# Design review: a nanobody against ribosome-binding factor A

Target, ribosome-binding factor A from the Terrabacteria group: MPKYKIKRIASDIERYLCDIIINEANDEILKSITITGCDLTNDLSYCKVYFTSLLEMDKKSLEKELNEAAPFLRGKLSKMIEIRHTPELKFIYDESISYGEKIENIIENLNREG

Starting nanobody, numbered sequentially along the chain: QVQLQESGGGLVQAGGSLRLSCAASGRTSIIEVMGWFRQAPGKEREFVAAVEWSDGSTYNADSVKGRFTISRDNAKNTVSLQMNSLKPEDTAVYYCAASLTSIMTSGSANYWGQGTQVTVSS

Backbone model:
């Protein structure tokens, strides 16, 4: 798979996951996250979904809740993406993002929605 | 306002099958998702499978994909879990759960059954 095609699919996955969360999530944890990137494997079988949150929860608890939701998110994603096989999702807390970057990402996402 | 009752647990040899059932009663019209979690000794409760009430979409944890099939009977407000090719690591208490939203986790589920033991011997 050419790398530009993989990056396009990963970007679409990121956008679709954000839409699913905005429209269908009703719990505090899912509503709190910002997706910061997706790493999709060359065979399209797995996607690592990096995220941040401003919630005062430990990172392991956030990852556990999100990864419990992953089958639902994958199922809803499968109705939106154009590839035959929807990748498995693994949510990983993005430890490289500073507090200021978290705030900027939230603001940018709100401006894009509005 | 919703009650969930499980049935069908028991002891089975590895490679065998079991079918769990969960009946919902009370104000069942508010349920968006019904499904199953399990908890093995010394482990955290984990999602197994669920079905969405409105369109019948199903969701499965990776660990049971291809072996477990969830189904529903809307006329009876019942979900069933067909468990095939059982392994000793499937041994757990299985809990029926229901959610008022379309995404269900152990932290967000609104209603829980009392659990049914499934034991898979080697």
């Amino acid at each position: 798979m050419p790398k530009y095609k993989i990056k396009r699919i990963a970007s679409d996955i990121e956008r679709y996951l954000c839409d699913i969360i905005i429209n269908e999530a009703n719990d505090e944890i899912l509503k709190s996250i910002t997706i910061t990137g997706c790493d999709l494997t060359n065979d399209l079988s797995y996607c690592k979904v990096y995220f941040t949150s401003l919630l005062e929860m430990d990172k392991k608890s956030l990852e556990k809740e999100l990864n419990e939701a992953a089958p639902f998110l994958r199922g809803k994603l499968s109705k939106m993406i154009e590839i035959r096989h929807t990748p498995e999702l693994k949510f990983i807390y993005d430890e490289s993002i500073s507090y200021g970057e978290k705030i900027e990402n939230i603001i940018e996402n709100l401006n894009r929605e509005g | 306002q919703v009650q969930l009752q499980e049935s069908g647990g028991g002891l089975v040899q590895a490679g065998g099958s079991l079918r769990l059932s969960c009946a919902a009663s009370g104000r069942t019209s508010i349920i968006e998702v019904m499904g199953w979690f399990r908890q093995a000794p010394g482990k955290e409760r984990e999602f197994v499978a669920a079905v969405e009430w409105s369109d019948g979409s199903t969701y499965n944890a990776d660990s049971v994909k291809g072996r477990f099939t969830i189904s529903r009977d809307n006329a009876k407000n019942t979900v069933s879990l067909q468990m095939n090719s059982l392994k000793p690591e499937d041994t757990a208490v299985y809990y029926c759960a229901a959610s008022l939203t379309s995404i269900m986790t152990s932290g967000s589920a609104n209603y829980w059954g009392q659990g049914t033991q499934v034991t898979v011997s080697s």

Nothing was tested at the bench; all structures and effects on binding are computed predictions.

## 1. Ser102Thr

Ser102Thr left the ranking essentially unchanged, and the starting design remained the incumbent. In the binder's CDR3, threonine kept serine's hydrogen bond to target Glu24 and added another to target Lys76, without evident benefit.

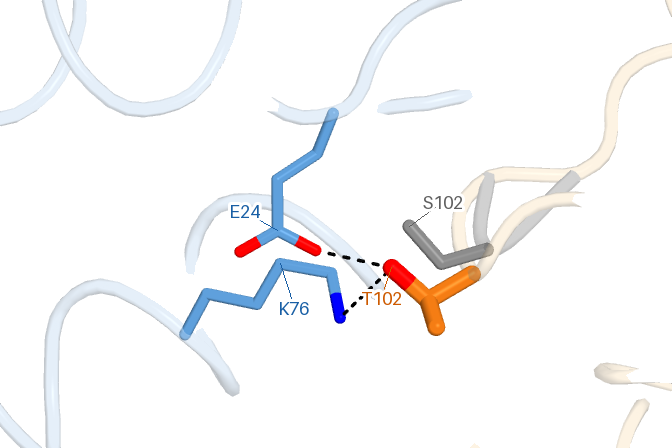
Ser102Thr beside target Glu24 and Lys76, with the old side chain gray, the new one orange and target residues blue. Here and below, any dashes link polar atoms that lie close in one sampled model; only those that persist from model to model count as bonds in the text.

## 2. Thr101Lys/Ser102Gly

Thr101Lys/Ser102Gly improved the modelled interface and became the incumbent. Thr101 had rested against target Asn26, whereas the longer lysine also lay along Glu24 and Ala25. Gly102 traded serine's side-chain hydrogen bond for backbone bonds to target Glu24 and Lys76. Binder Ile103 gained a main-chain bond with target Glu24, and binder Glu52 a salt bridge to target Lys79. Glycine's flexibility may have let CDR3 settle closer, but neither replacement was tried alone.

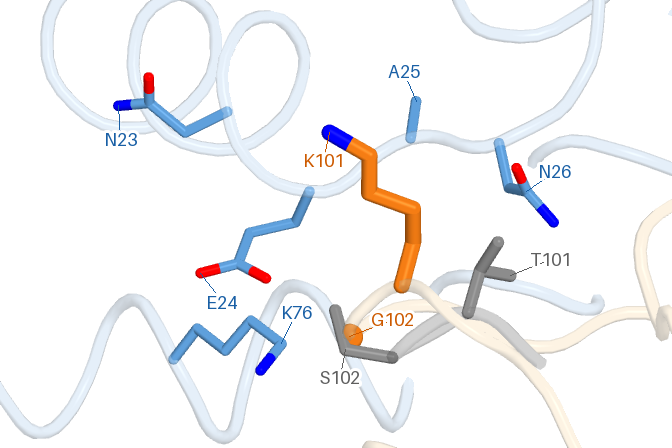
Thr101Lys/Ser102Gly with target Asn23 through Asn26 and Lys76.

## 3. Glu32Asp/Tyr59Phe

Glu32Asp/Tyr59Phe brought a large predicted loss. In CDR1, aspartate still held a negative charge near target Glu24. In CDR2, phenylalanine kept tyrosine's contacts with target Pro71 and Phe72 and added Gly75. Binder Gly102 and Ile103, however, lost contacts with target Lys76. Either replacement could have been responsible.

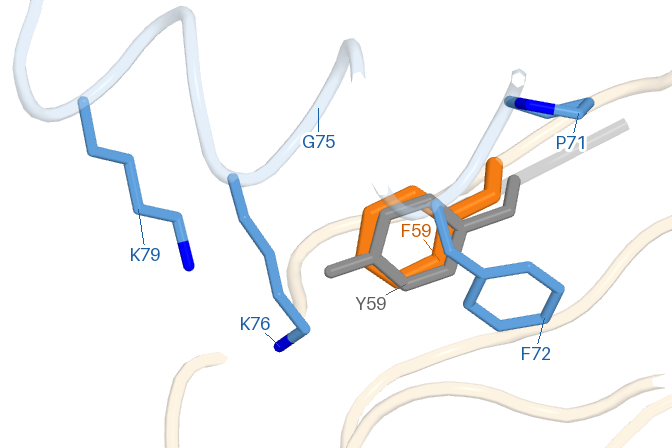
Tyr59Phe with target Pro71, Phe72 and Gly75.

## 4. Met104Leu

Met104Leu ranked lower than the incumbent. Both CDR3 side chains met target Phe72, but binder Phe47 lost target Pro71, and binder Ile103 lost its backbone bond to target Glu24. Branched leucine may have fitted less easily than flexible methionine, shifting its neighbours.

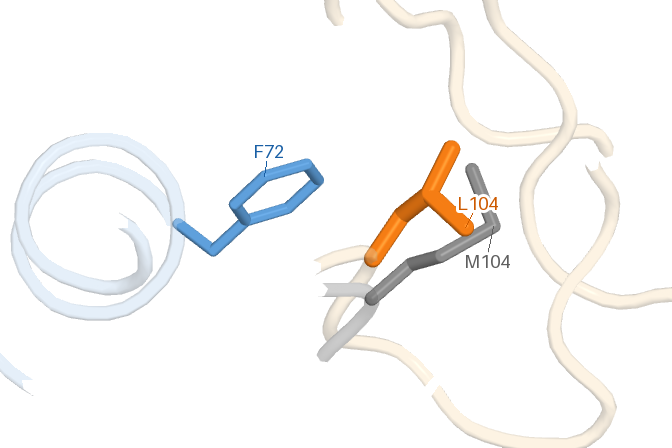
Met104Leu beside target Phe72.

## 5. Lys101Ile/Ser108Ala

With Lys101Ile/Ser108Ala, the modelled interface deteriorated sharply. The pair removed the lysine lying along target Glu24 through Asn26 and the hydroxyl of a CDR3 serine that touched target Asn26 and Asp27. The variant could not be placed reliably on the target, so no new contacts could explain the loss.

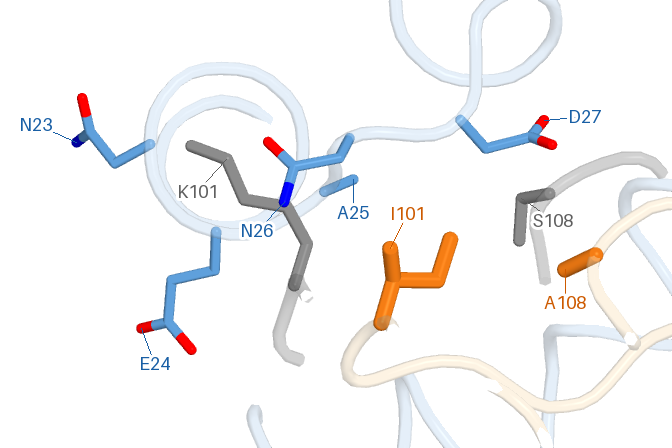
Lys101Ile/Ser108Ala with target Asn23 through Asp27.

## 6. Lys101Gln/Ser106Thr

Lys101Gln/Ser106Thr was predicted to bind much more weakly. Thr106 preserved serine's hydrogen bonds to target Glu68, but Gln101 retained only target Asn26, and the backbone bonds from binder Gly102 and Ile103 to target Glu24 disappeared. That pattern pointed toward position 101, although the trial did not isolate it.

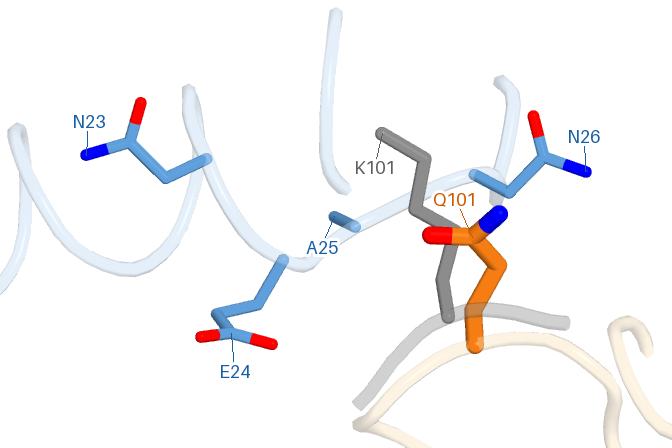
Lys101Gln with target Asn23 through Asn26.

## 7. Ser106Phe

Ser106Phe gave a predicted loss. This CDR3 serine had hydrogen-bonded to target Glu68 through side chain and backbone, while phenylalanine only grazed it. Binder Phe47 also lost its backbone bond to that glutamate. A bulky nonpolar ring was probably a poor partner for the carboxylate.

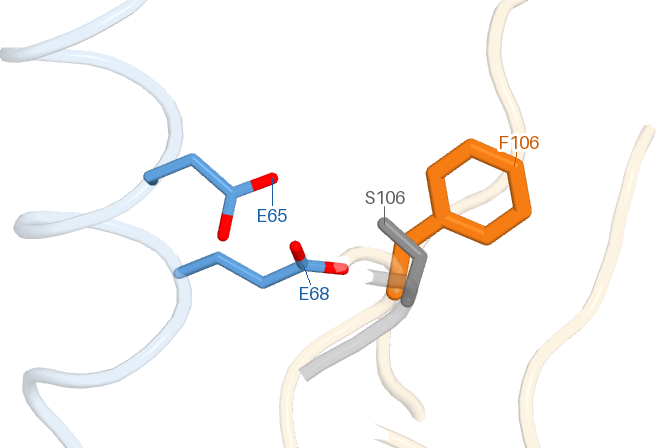
Ser106Phe beside target Glu65 and Glu68.

## 8. Ser99Gly

Ser99Gly ranked about level with the incumbent and was not kept. This CDR3 serine had only brushed target Asn26, and glycine made no lasting contact. Some contacts shifted elsewhere, but the side chain seemed to contribute little.

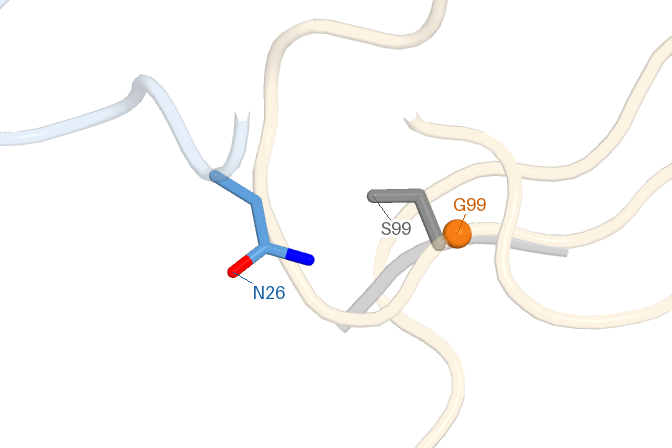
Ser99Gly near target Asn26.

## 9. Tyr59Phe/Ser106Asn

Tyr59Phe/Ser106Asn ranked far lower. Phe59 again lay against target Pro71, Phe72 and Gly75. Asn106, although polar, did not reproduce serine's hydrogen bonds to target Glu68, and binder Ile103 lost target Ala69 and Lys76. The missing bonds plausibly mattered, but so might the tyrosine hydroxyl.

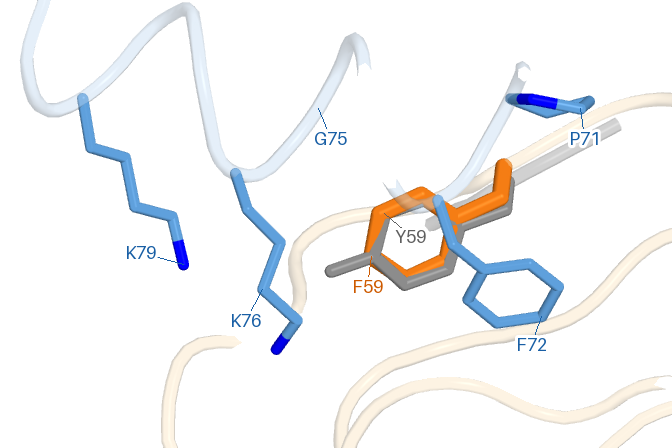
Tyr59Phe with target Pro71, Phe72, Gly75, Lys76 and Lys79.

## 10. Glu52Ile/Asn110Tyr

Glu52Ile/Asn110Tyr produced a steep predicted loss. In CDR2, isoleucine exchanged salt bridges with target Lys76 and Lys79 for packing against Phe72. In CDR3, tyrosine gave up asparagine's hydrogen bond to target Asn26 and found no stable partner. The added nonpolar contact and new hydrogen bonds elsewhere apparently could not compensate.

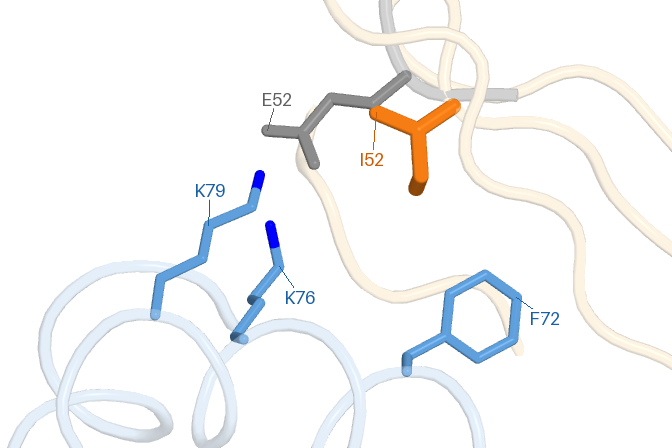
Glu52Ile with target Phe72, Lys76 and Lys79.

## 11. Tyr59Glu

Tyr59Glu was predicted to bind far more weakly. Glutamate still reached target Pro71 and Phe72, so the contact partners alone did not explain the result. A charged side chain probably covered this nonpolar patch less well than an aromatic ring and paid a price for shedding water.

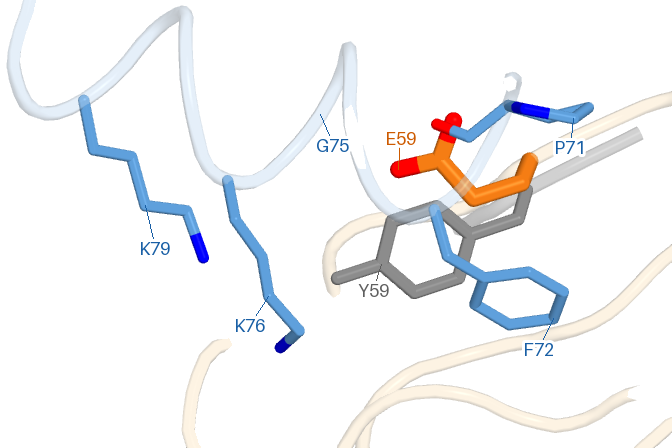
Tyr59Glu with target Pro71, Phe72 and Gly75.

## 12. Ala50Val/Thr105Lys

Ala50Val/Thr105Lys fell far below the incumbent, and no dependable binding arrangement emerged. Ala50 in CDR2 had sat against target Phe72, and Thr105 in CDR3 against target Glu68 and Ala69. Both replacements added bulk, so crowding at either site was a possible cause.

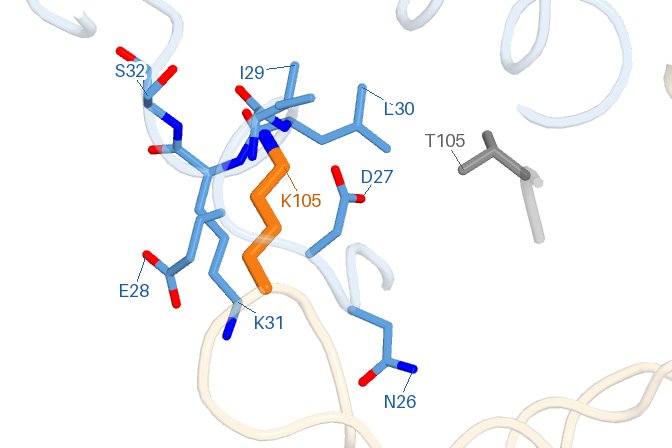
Thr105Lys laid onto the earlier design's pose, with target Asn26 through Ser32.

## 13. Ser57Asp/Ser106Arg

Under Ser57Asp/Ser106Arg, the modelled interface deteriorated greatly. Hydrogen bonds gave way to salt bridges, from Asp57 in CDR2 to target Lys79 and from Arg106 to target Glu65 and Glu68. Arginine also approached the positive charge of target Lys64, while binder Lys101, Ile103 and Thr105 each lost some packing. Those costs may have outweighed the new charge pairs.

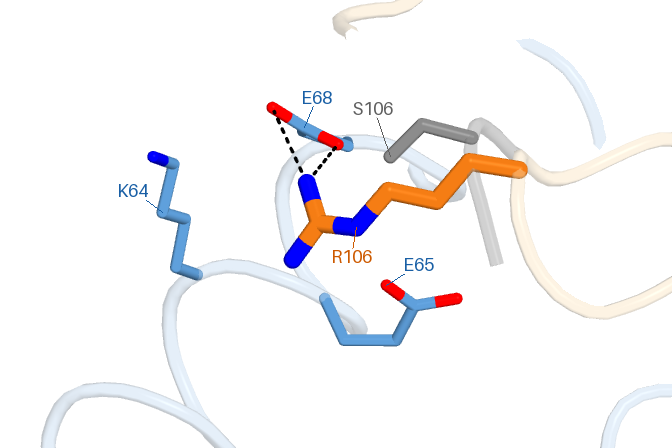
Ser106Arg with target Lys64, Glu65 and Glu68.

## 14. Ile103Trp/Thr105His

Ile103Trp/Thr105His led to a large predicted loss. Both larger CDR3 residues hydrogen-bonded to target Asp27, and histidine spread onto target Ile29 and Leu30. Yet position 103 lost its backbone bond to target Glu24. In the binder's framework, Glu44 lost its salt bridge to target Lys64, and Phe47 its contact with target Pro71. The extra bulk may have displaced the nanobody.

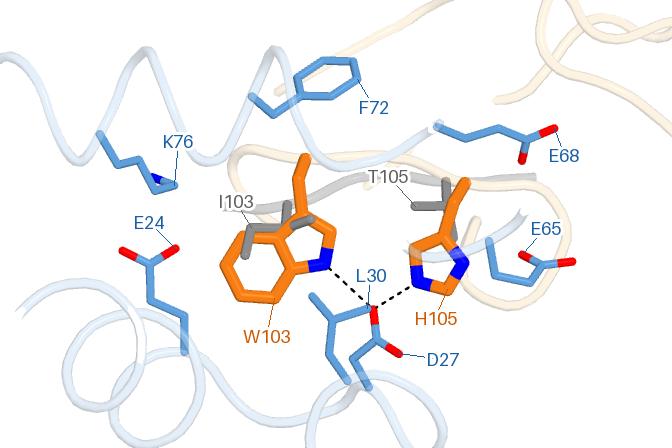
Ile103Trp/Thr105His with target Glu24, Asp27, Leu30, Glu65, Glu68, Phe72 and Lys76.

## 15. Gly107Ala

Gly107Ala was predicted to bind more tightly and joined Thr101Lys/Ser102Gly in the incumbent. Like glycine, this CDR3 alanine only skimmed target Asp27 and Glu65, and binder Ile103 lost its packing against target Lys76. The contacts did not explain the gain; the methyl group may have steadied the loop.

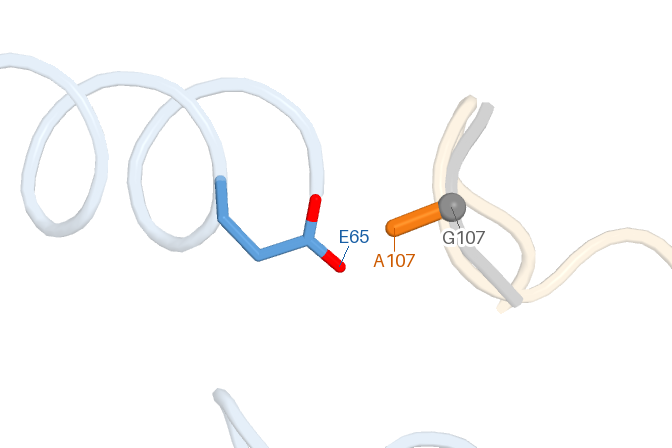
Gly107Ala near target Glu65.

## 16. Val33Arg

Val33Arg ranked far below the new incumbent. In CDR1, arginine kept valine's contact with target Phe72 and formed a salt bridge to target Glu24, but also came near target Lys76. Binder Phe47 lost target Phe72, and binder Glu44 its bridge to target Lys64. Repulsion and bulk probably outweighed the new pairing.

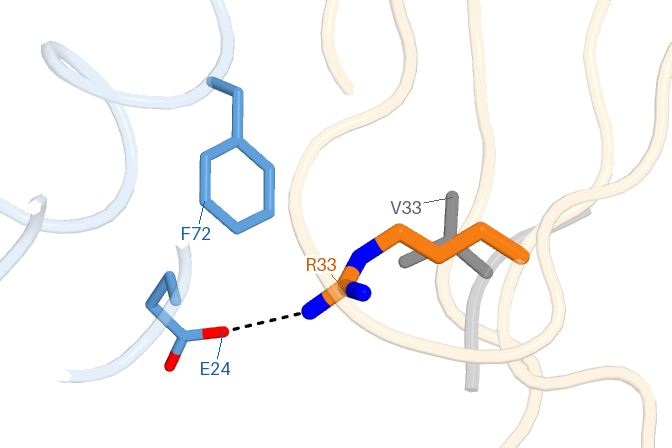
Val33Arg beside target Glu24 and Phe72.

## 17. Glu32Tyr

Glu32Tyr caused a heavy predicted loss. It removed a negative charge near target Glu24, but tyrosine found no steady contact. Binder Val33 lost target Phe72, and the framework lost its salt bridge to target Lys64 and backbone bond to target Glu68. The ring, or the missing acid, may have changed how the nanobody sat.

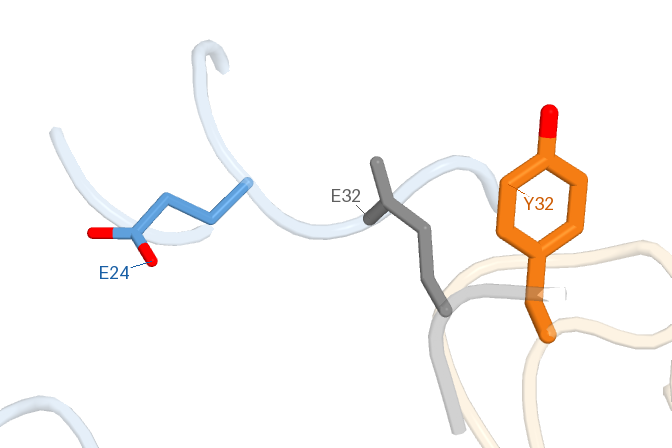
Glu32Tyr near target Glu24.

## The resulting design and what the target wants

The best design carried Thr101Lys/Ser102Gly/Gly107Ala, ranked higher than the start and had a confidently predicted interface: QVQLQESGGGLVQAGGSLRLSCAASGRTSIIEVMGWFRQAPGKEREFVAAVEWSDGSTYNADSVKGRFTISRDNAKNTVSLQMNSLKPEDTAVYYCAASLKGIMTSASANYWGQGTQVTVSS

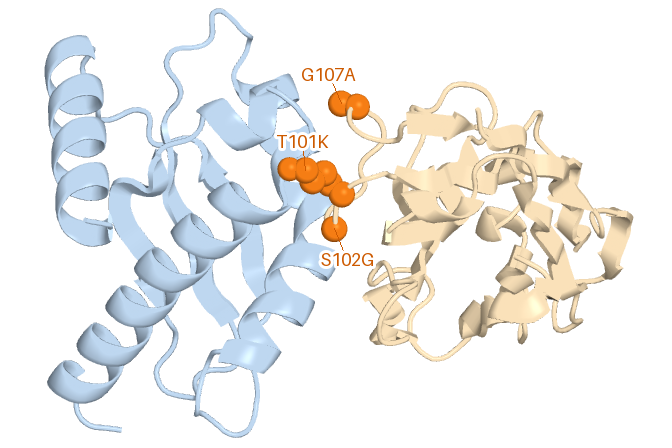
The final complex, with the target pale blue, the binder pale orange and side chains that differ from the start as orange spheres.

The predictions favor a close nonpolar fit around target Phe72, supplied by binder Val33, Phe47, Ala50, Tyr59, Ile103 and Met104. Single replacements supported valine over arginine at 33, tyrosine over glutamate at 59, and methionine over leucine at 104.

Around that core, they favor keeping acidic binder residues at 52 and 55 for the target's Lys76 and Lys79 patch, and at 44 for target Lys64. A small hydroxyl side chain at 106 suits target Glu68. In CDR3, they prefer lysine at 101 together with glycine at 102 beside target Glu24 through Asn26, and alanine at 107.

They discourage added bulk in the core and trading established packing for new salt bridges. Binder Glu32 is worth keeping despite its like-charged neighbour, since both variants that changed it ranked far lower. New local contacts often came with losses elsewhere, so each replacement is best judged across the whole modelled interface.